# Editing an antibody Fv against RNA 3'-terminal phosphate cyclase

Our target was RNA 3'-terminal phosphate cyclase from Actinomycetes: MRTMEDRPRLGYAPVADDRADPGEVVWAWVPYEEDASRGKDRPVLVIGREGPRLLALPLTGQDHDRDAAQEAGAGRLWTDIGSGAWDERRRPSEARVNRLLRLDREAVRRTGAQLDEAVFERVVAEVRGHYPEL

Our starting binder was this antibody Fv: VH: EVQLVQSGAEVKKPGASVKVSCKASGYTLTDFPIHWVRQAPGQGLEWIGGIYFLAGLLVYRRKFQGRVTMTADTSTSTVYMELSSLRSEDTAVYYCARTGDDHVIDVWGQGTLVTVSS VL: DVQVTQSPSSLSASVGDRVTITCRSSQSLDDDFFGDALSWYLHKPGKAPQLLIYEASYRASGVPDRFSGSGSGTDFTLTISSLQPEDFATYYCMQDKEPPYTFGQGTKVEIK

The predicted pose of the binder on its target:
């Protein structure tokens, strides 16, 4: 049974401190969806907290505008988040809105990059559509 | 500047163990994965395994499983690879390398020659 | 495991020649996040390997523009447009789509 403190909390809250906050893009280990025993370090967008853990979405630098229907048919839903310092090549990036990650807050590497608040709020609205308990 | 500096050459007898060190500088060791790769004389490059610090995960290539141990000392920014039960075919140059911000192996140590002979 | 196979295993060339090396993967190296998970390395005896190309086609920082990579899926090519004296070396492709990471057998480029 969850306490009030353990409930998921989404919201834009970047602060100038030494910890990853909602709104930031950080690097974390992302398990492969098909095989959680394997994975890769990837950029993720922090969108909230759940107790001691961060809630995050994996990102892509690939352009899914032309293949959105194919991706959706495979169960992968992406939304545009623009470009930022999280990618050396500054590729237009997308967030996977229907794959919520729960990360240990100490198992991330901060980049200093963050989303604009308006973009962040749109992303969170889409996530809530897929995770009504949030 | 990012650098990986390895310990010096070693000569070992069959059945012994060797422990190679790799000291990282110019960045925080635990921010990026570290890999070990070797090259035997006349052969190509062979990945041995890696440490994925963010995952808390050690991955070894299957042929080395049971003989290789990878560790890290974050207080000295140093990683280690230990290979036990050495055979003559383990004679090789051993490299440490890291995955960087470009998400690929981009920085290599200078290599450590390990010679296994009776 | 993903295997990668290079061709040729060796070649002889003169300074100024165009050199082409191919790499074929046993599985598609497409990645859900990055470009294709194939890198090219240059390796000389007594030196550390040097990254040339990553994500199949992006040149690493400081690498001369005579080096280019192309291909996708399972078939990849490294091209050296005009071979220079410092380019005589062994070249390796490597897949990093998933562990164990694997290298091609190498292509030794020798002076003719």
């Amino acid at each position: 049974m969850r306490t009030m403190e353990d409930r998921p909390r989404l919201g834009y809250a970047p602060v100038a401190d030494d910890r990853a906050d909602p709104g930031e893009v950080v690097w974390a280990w992302v398990p492969y969806e098909e095989d959680a025993s394997r994975g890769k370090d990837r950029p993720v967008l922090v969108i909230g907290r759940e107790g001691p853990r961060l809630l995050a979405l994996p990102l892509t630098g690939q352009d899914h505008d032309r293949d959105a229907a194919q991706e959706a048919g495979a169960g992968r839903l992406w939304t545009d988040i623009g470009s930022g310092a999280w990618d050396e090549r500054r590729r237009p990036s997308e967030a996977r809105v229907n794959r919520l990650l729960r990360l240990d807050r100490e198992a991330v590497r901060r980049t200093g990059a963050q989303l604009d608040e308006a973009v962040f709020e749109r992303v969170v609205a889409e996530v809530r559509g897929h995770y009504p308990e949030l | 500047e990012v650098q990986l500096v390895q310990s010096g050459a070693e000569v070992k007898k069959p059945g012994a163990s060797v422990k190679v060190s790799c000291k990282a500088s110019g960045y925080t060791l635990t921010d990026f994965p570290i890999h070990w790769v070797r090259q035997a004389p006349g052969q190509g490059l062979e990945w041995i395994g890696g440490i994925y610090f963010l995952a808390g995960l050690l991955v070894y290539r299957r042929k080395f499983q049971g003989r290789v141990t990878m560790t890290a000392d974050t207080s000295t920014s140093t990683v280690y690879m230990e290979l036990s039960s050495l055979r003559s075919e383990d004679t090789a140059v051993y490299y440490c390398a890291r995955t960087g911000d470009d998400h690929v192996i981009d920085v290599w140590g200078q290599g450590t020659l390990v010679t296994v002979s009776s | 495991d993903v295997q990668v196979t290079q061709s040729p295993s060796s070649l002889s060339a003169s300074v100024g020649d165009r050199v082409t090396i191919t790499c074929r993967s046993s599985q598609s190296l497409d990645d859900d996040f990055f470009g294709d998970a194939l890198s090219w390395y240059l390796h000389k005896p007594g030196k550390a390997p040097q990254l040339l190309i990553y994500e199949a086609s992006y040149r690493a920082s400081g690498v001369p523009d005579r080096f280019s990579g192309s291909g996708s899926g399972t078939d990849f090519t490294l091209t050296i447009s005009s071979l220079q004296p410092e380019d005589f070396a062994t070249y390796y492709c490597m897949q990093d789509k998933e562990p164990p990471y694997t290298f091609g057998q190498g292509t030794k480029v020798e002076i003719k």

The site combined basic side chains, including R38, K40, R42, R91 and R109, with nonpolar surfaces around W27, W29 and V108. Binder residues carry H: or L: for the heavy or light chain, numbered sequentially along each; target residues have no prefix. Every structure and binding effect here was computed, not measured.

## Step 1: H:D101A/L:E98Q

We began with two acids. H:D101 formed a salt bridge with R109 while lying near E88, and L:E98 paired with R38 and leaned on Y32. Neutralizing both was predicted to weaken binding greatly. No reliable pose emerged. The salt bridges may have mattered, but neither edit was tested alone.

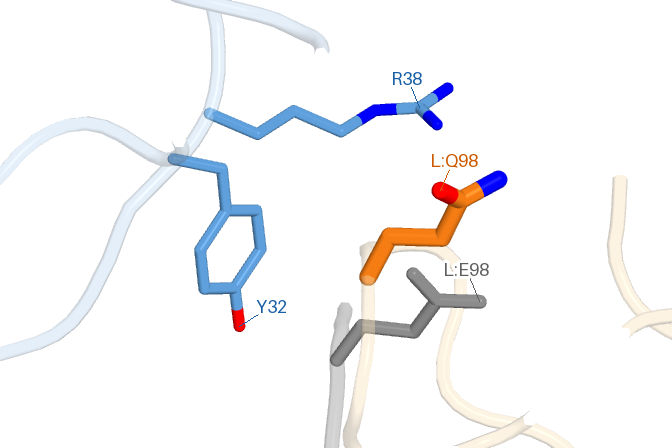
L:E98Q beside Y32 and R38, with the old side chain gray, the new one orange and target residues blue. The close-ups each come from a single predicted structure, whose polar contacts are dashed; the discussion ignores those that don't recur across predictions.

## Step 2: H:Y52N

In CDR-H2, the ring of H:Y52 rested against W29. With asparagine there, predicted affinity was higher, and this design became the baseline. H:N52 hydrogen-bonded to D41, suggesting that a short amide suited this spot better than a bulky ring.

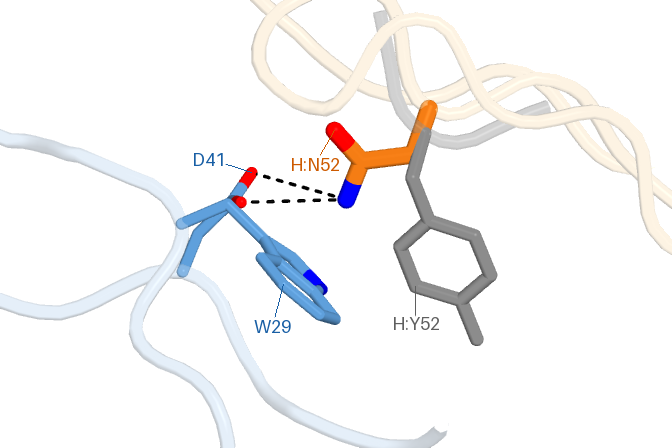
H:Y52N with W29 and D41.

## Step 3: L:D30Y/L:F33L/L:K97R

In CDR-L1, L:D30 had no stable partner, while L:F33 lay against P43, L59, T60 and G61. In CDR-L3, the backbone of L:K97 hydrogen-bonded to Y32. Together, the edits were predicted to strengthen binding, and all were kept.

The pose shifted. L:L33 settled against V30, P58, T60 and W78, L:R97 added packing on Y32 and a salt bridge to E34, and L:Y30 grazed Q62 and H64. These gains plausibly outweighed the loss of L:D31's salt bridges to K40 and R42, though no single edit could be credited.

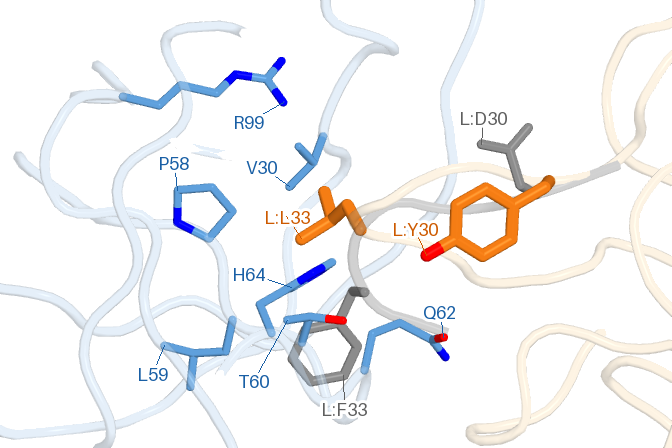
L:F33L and L:D30Y near V30, P58, T60, Q62 and H64, with the old binder laid onto the new pose.

## Step 4: L:A37D

L:A37, in CDR-L1, only brushed K40. Aspartate left predicted affinity about the same and was not adopted. It did form a salt bridge with K40, perhaps offset by lost packing of L:D31 on Y32 and L:F34 on V30.

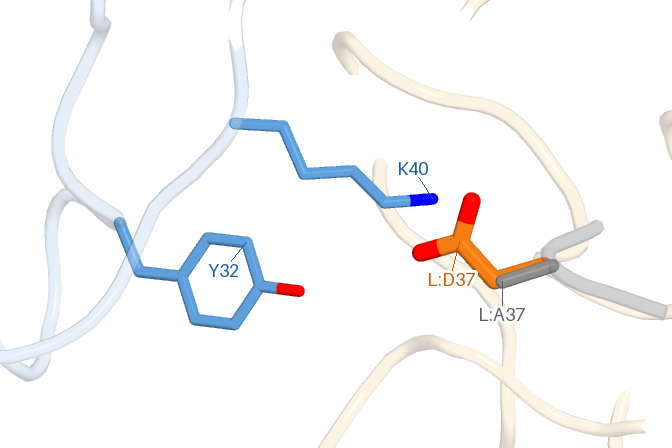
L:A37D with Y32 and K40.

## Step 5: H:F32Y

Over in CDR-H1, H:F32 lay against R109. Adding a hydroxyl was computed to be roughly neutral, so the baseline stood. Tyrosine kept the packing and hydrogen-bonded to R109, a bond that may merely have replaced one with water.

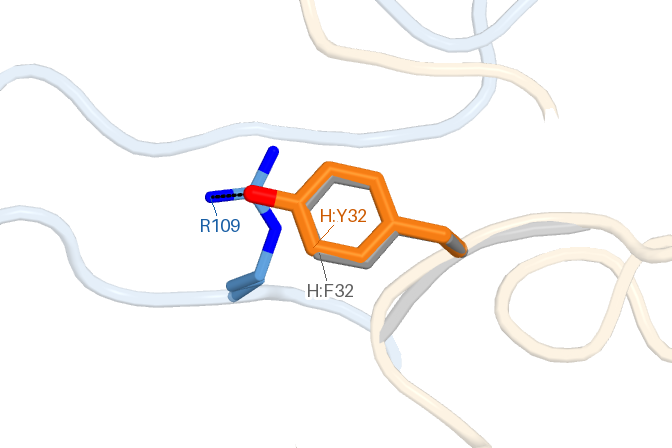
H:F32Y beside R109.

## Step 6: H:H103A/L:D31M

H:H103, in CDR-H3, touched and hydrogen-bonded to R42; L:D31 sat on Y32, near the like charge of E34. The modelled interaction got weaker, and both edits were dropped.

Alanine contacted W27 and bonded to K40 through its backbone, while methionine packed against K40. Losses elsewhere, including L:D32's backbone bond to H64, may have contributed.

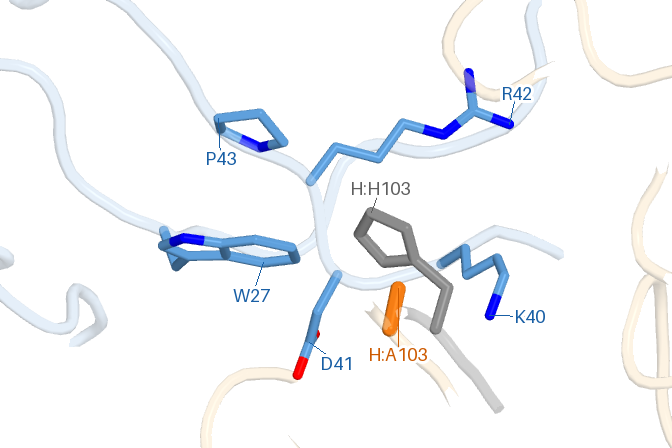
H:H103A among W27, K40 and R42.

## Step 7: L:E98D

Here the acid paired with R38 was shortened by one carbon. Predicted binding hardly moved, and glutamate stayed. Aspartate preserved both the packing and the salt bridge, so R38 apparently accepted either length.

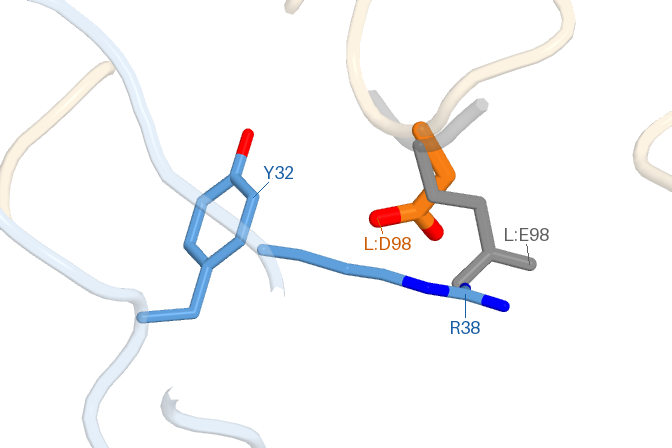
L:E98D with Y32 and R38.

## Step 8: H:L57H

H:L57, in CDR-H2, leaned on W29. With histidine, the modelled interaction was about as strong, and the baseline held. The ring also met W29, suggesting some tolerance in what covered that tryptophan.

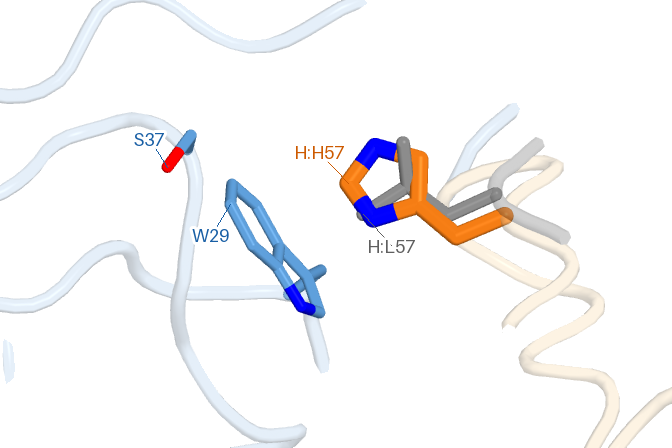
H:L57H near W29 and S37.

## Step 9: L:Y30F/L:D32E/L:L33F

Back in CDR-L1, L:Y30 skimmed Q62 and H64, L:D32 paired with R76, and L:L33 nestled against V30, P58, T60 and W78. The combination was computed to make little difference and was set aside.

In a shifted pose, L:F30 met Q62, L:E32 gave up R76 but hydrogen-bonded to T60 and H64, and L:F33 reached a patch including P43, G61 and R91. The loop seemed to have traded one workable arrangement for another.

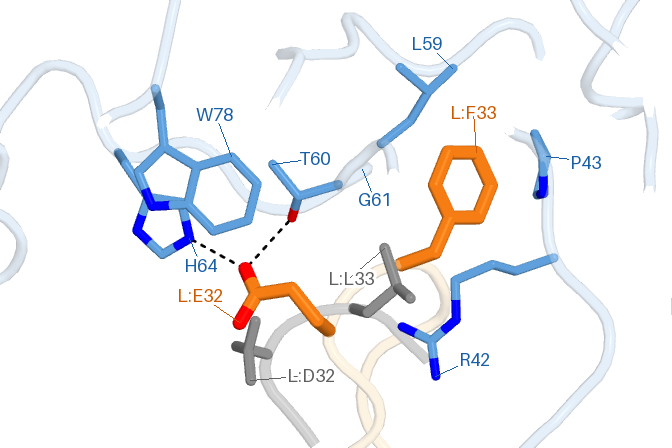
L:L33F and L:D32E near P43, T60, G61, H64 and W78, with the old binder laid onto the new pose.

## Step 10: L:L33F/L:A37K

Phenylalanine again replaced the leucine beside W78, and lysine replaced the alanine next to K40. This pair was predicted to diminish binding sharply and was discarded.

The pose shifted, L:F33 moved toward P43 and R91, and L:K37 found no lasting partner. Because phenylalanine had been tolerated in step 9, suspicion fell on the lysine, which K40 may have repelled.

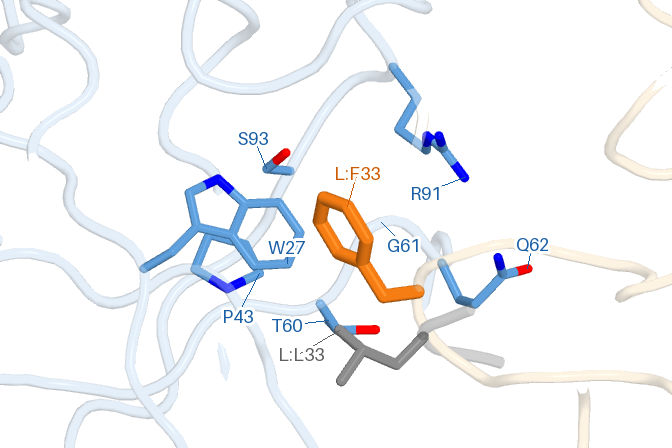
L:L33F near P43, T60, G61 and R91, with the old binder laid onto the new pose.

## Step 11: H:A55L/H:H103K/L:E98D

H:A55 touched W29, H:H103 engaged R42, and L:E98 paired with R38. Predicted affinity was far lower after these edits, leaving the baseline unchanged.

There was no dependable pose to explain why. Since L:E98D alone had been neutral, crowding at W29 or a positive charge facing R42 seemed the likelier causes.

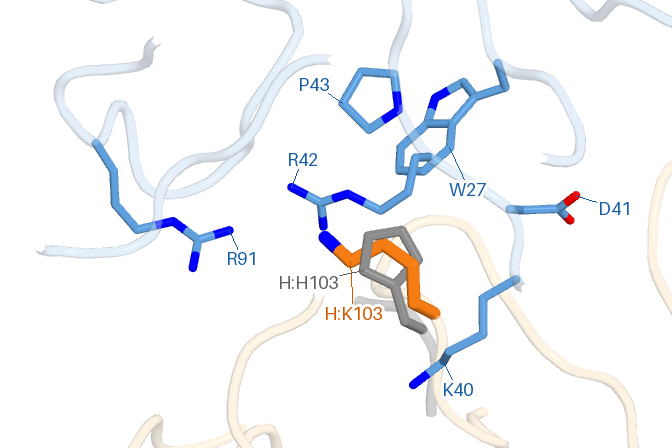
H:H103K among W27, K40, R42 and R91.

## Step 12: H:L57K/H:H103G

The leucine on W29 became lysine, and the histidine on R42 lost its side chain. The pair was predicted to boost binding and entered the baseline.

H:K57 still lay on W29, as lysine's long hydrocarbon stem allows, while H:G103 made no persistent contact. The contacts did not explain the gain. Glycine might have relaxed the loop, or lysine's charge might have suited the aromatic ring.

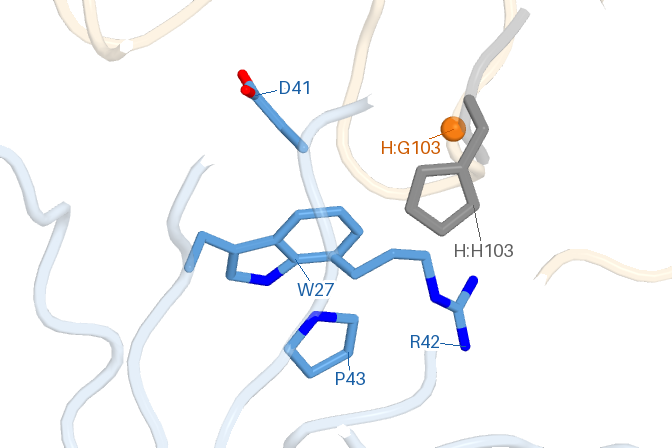
H:H103G with W27, D41, R42 and P43.

## Step 13: H:F32Y/H:N52S

H:F32 still rested on R109, and H:N52 held its hydrogen bond to D41. Changing both left the modelled interaction much as it was, and neither edit was carried forward.

Tyrosine again bonded to R109, but serine scarcely reached W29 or D41. Gains elsewhere, including a salt bridge from L:E55 to R42, may have compensated.

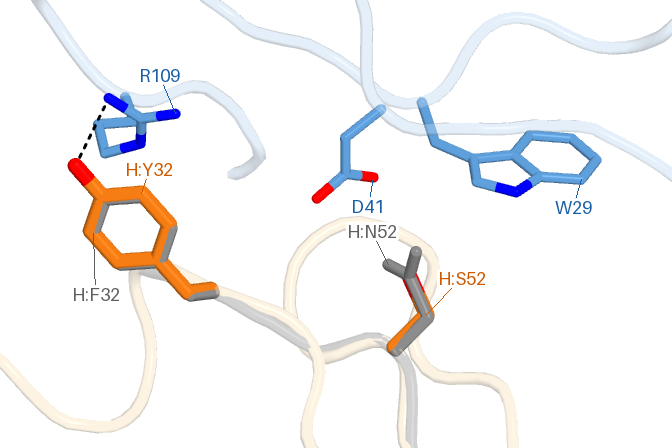
H:F32Y and H:N52S with W29, D41 and R109.

## Step 14: H:F32Y/H:D102S

The same edit beside R109 now came with serine in place of H:D102, which grazed E88. This was computed to be favorable and gave a new baseline.

H:Y32 packed against R109 without the hydrogen bond, H:S102 remained at the edge of E88, and L:E55 paired with R42. Tyrosine alone had been neutral on an earlier baseline, so removing an acid near E88 was the more plausible source of the gain.

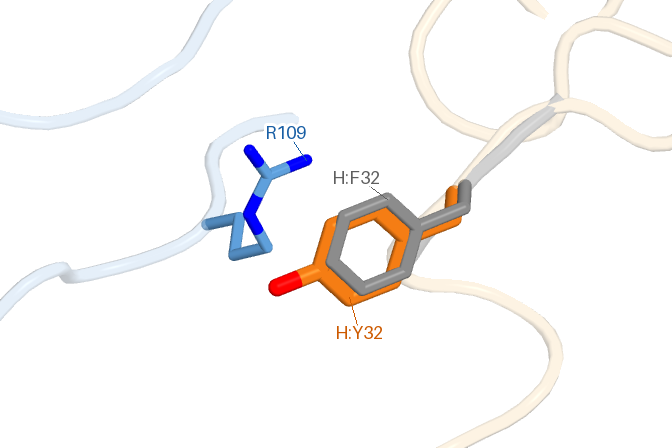
H:F32Y next to R109.

## Step 15: H:Y32I/H:D101L

Both original residues engaged R109, H:Y32 by packing and H:D101 by charge. With aliphatic replacements, the modelled interaction became much weaker, and they were rejected.

The binder took a different pose, with H:I32 on W27 and H:L101 near P43, T60 and W86. As in step 1, the acid facing R109 looked like an anchor, though it was never changed alone.

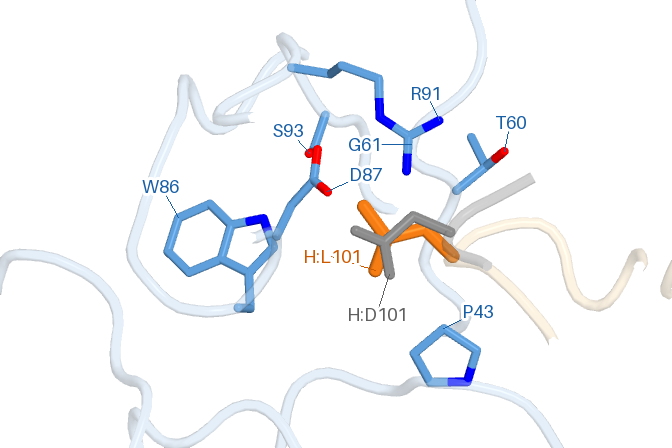
H:D101L near P43, T60, G61, W86 and D87, with the old binder laid onto the new pose.

## Step 16: H:L54V/H:A55W

In CDR-H2, H:L54 contacted V108 and H:A55 contacted W29. The edits were computed to be strongly unfavorable and were not kept.

Valine touched A107 and V108, and tryptophan met W29, but H:K57 lost its hold on W29. Bulk at H:55 may have crowded this surface, consistent with step 11, although valine could have shared the blame.

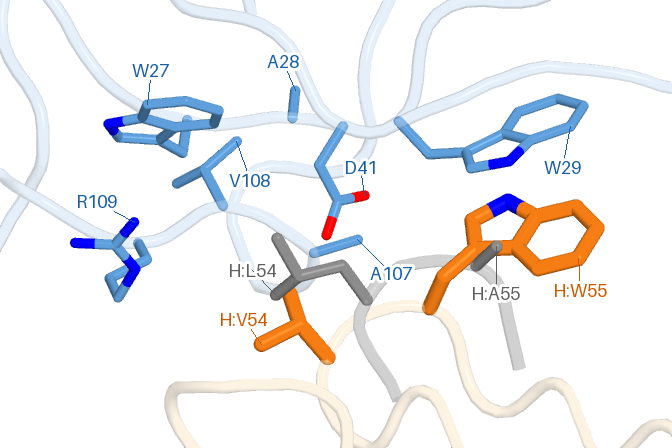
H:L54V and H:A55W with W29, A107 and V108.

## What this target wants from a binder

The best design came from step 14 and carried H:F32Y/H:Y52N/H:L57K/H:D102S/H:H103G and L:D30Y/L:F33L/L:K97R. Its predicted affinity was far higher than the starting design's, and its interface was modelled with confidence.

Its sequence was: VH: EVQLVQSGAEVKKPGASVKVSCKASGYTLTDYPIHWVRQAPGQGLEWIGGINFLAGKLVYRRKFQGRVTMTADTSTSTVYMELSSLRSEDTAVYYCARTGDSGVIDVWGQGTLVTVSS VL: DVQVTQSPSSLSASVGDRVTITCRSSQSLYDDLFGDALSWYLHKPGKAPQLLIYEASYRASGVPDRFSGSGSGTDFTLTISSLQPEDFATYYCMQDREPPYTFGQGTKVEIK

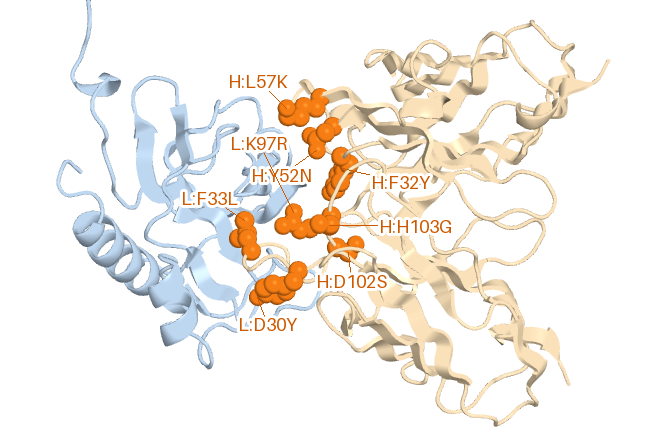
The whole final complex, with the target pale blue, the binder pale orange and side chains that differ from the start as orange spheres.

So what did the predictions favor? First, acids facing the target's basic residues: H:D101 at R109, L:E55 at R42 and R91, L:D96 at K40, L:D32 at R76, and either acid at L:98 for R38. Around them, they favored an aromatic ring at H:32, asparagine at H:52 for D41, and a small H:55 beside a longer side chain at H:57 on W29. L:L33 and L:F34 supplied nonpolar packing, and L:R97 paired with E34.

Leucine at L:33, arginine at L:97, lysine at H:57, serine at H:102 and glycine at H:103 were favored only as parts of combinations. The cautions also came from combined edits: the predictions argued against removing the acid at H:101, enlarging H:55, or placing lysine at L:37 or H:103, beside the target's own positive charges.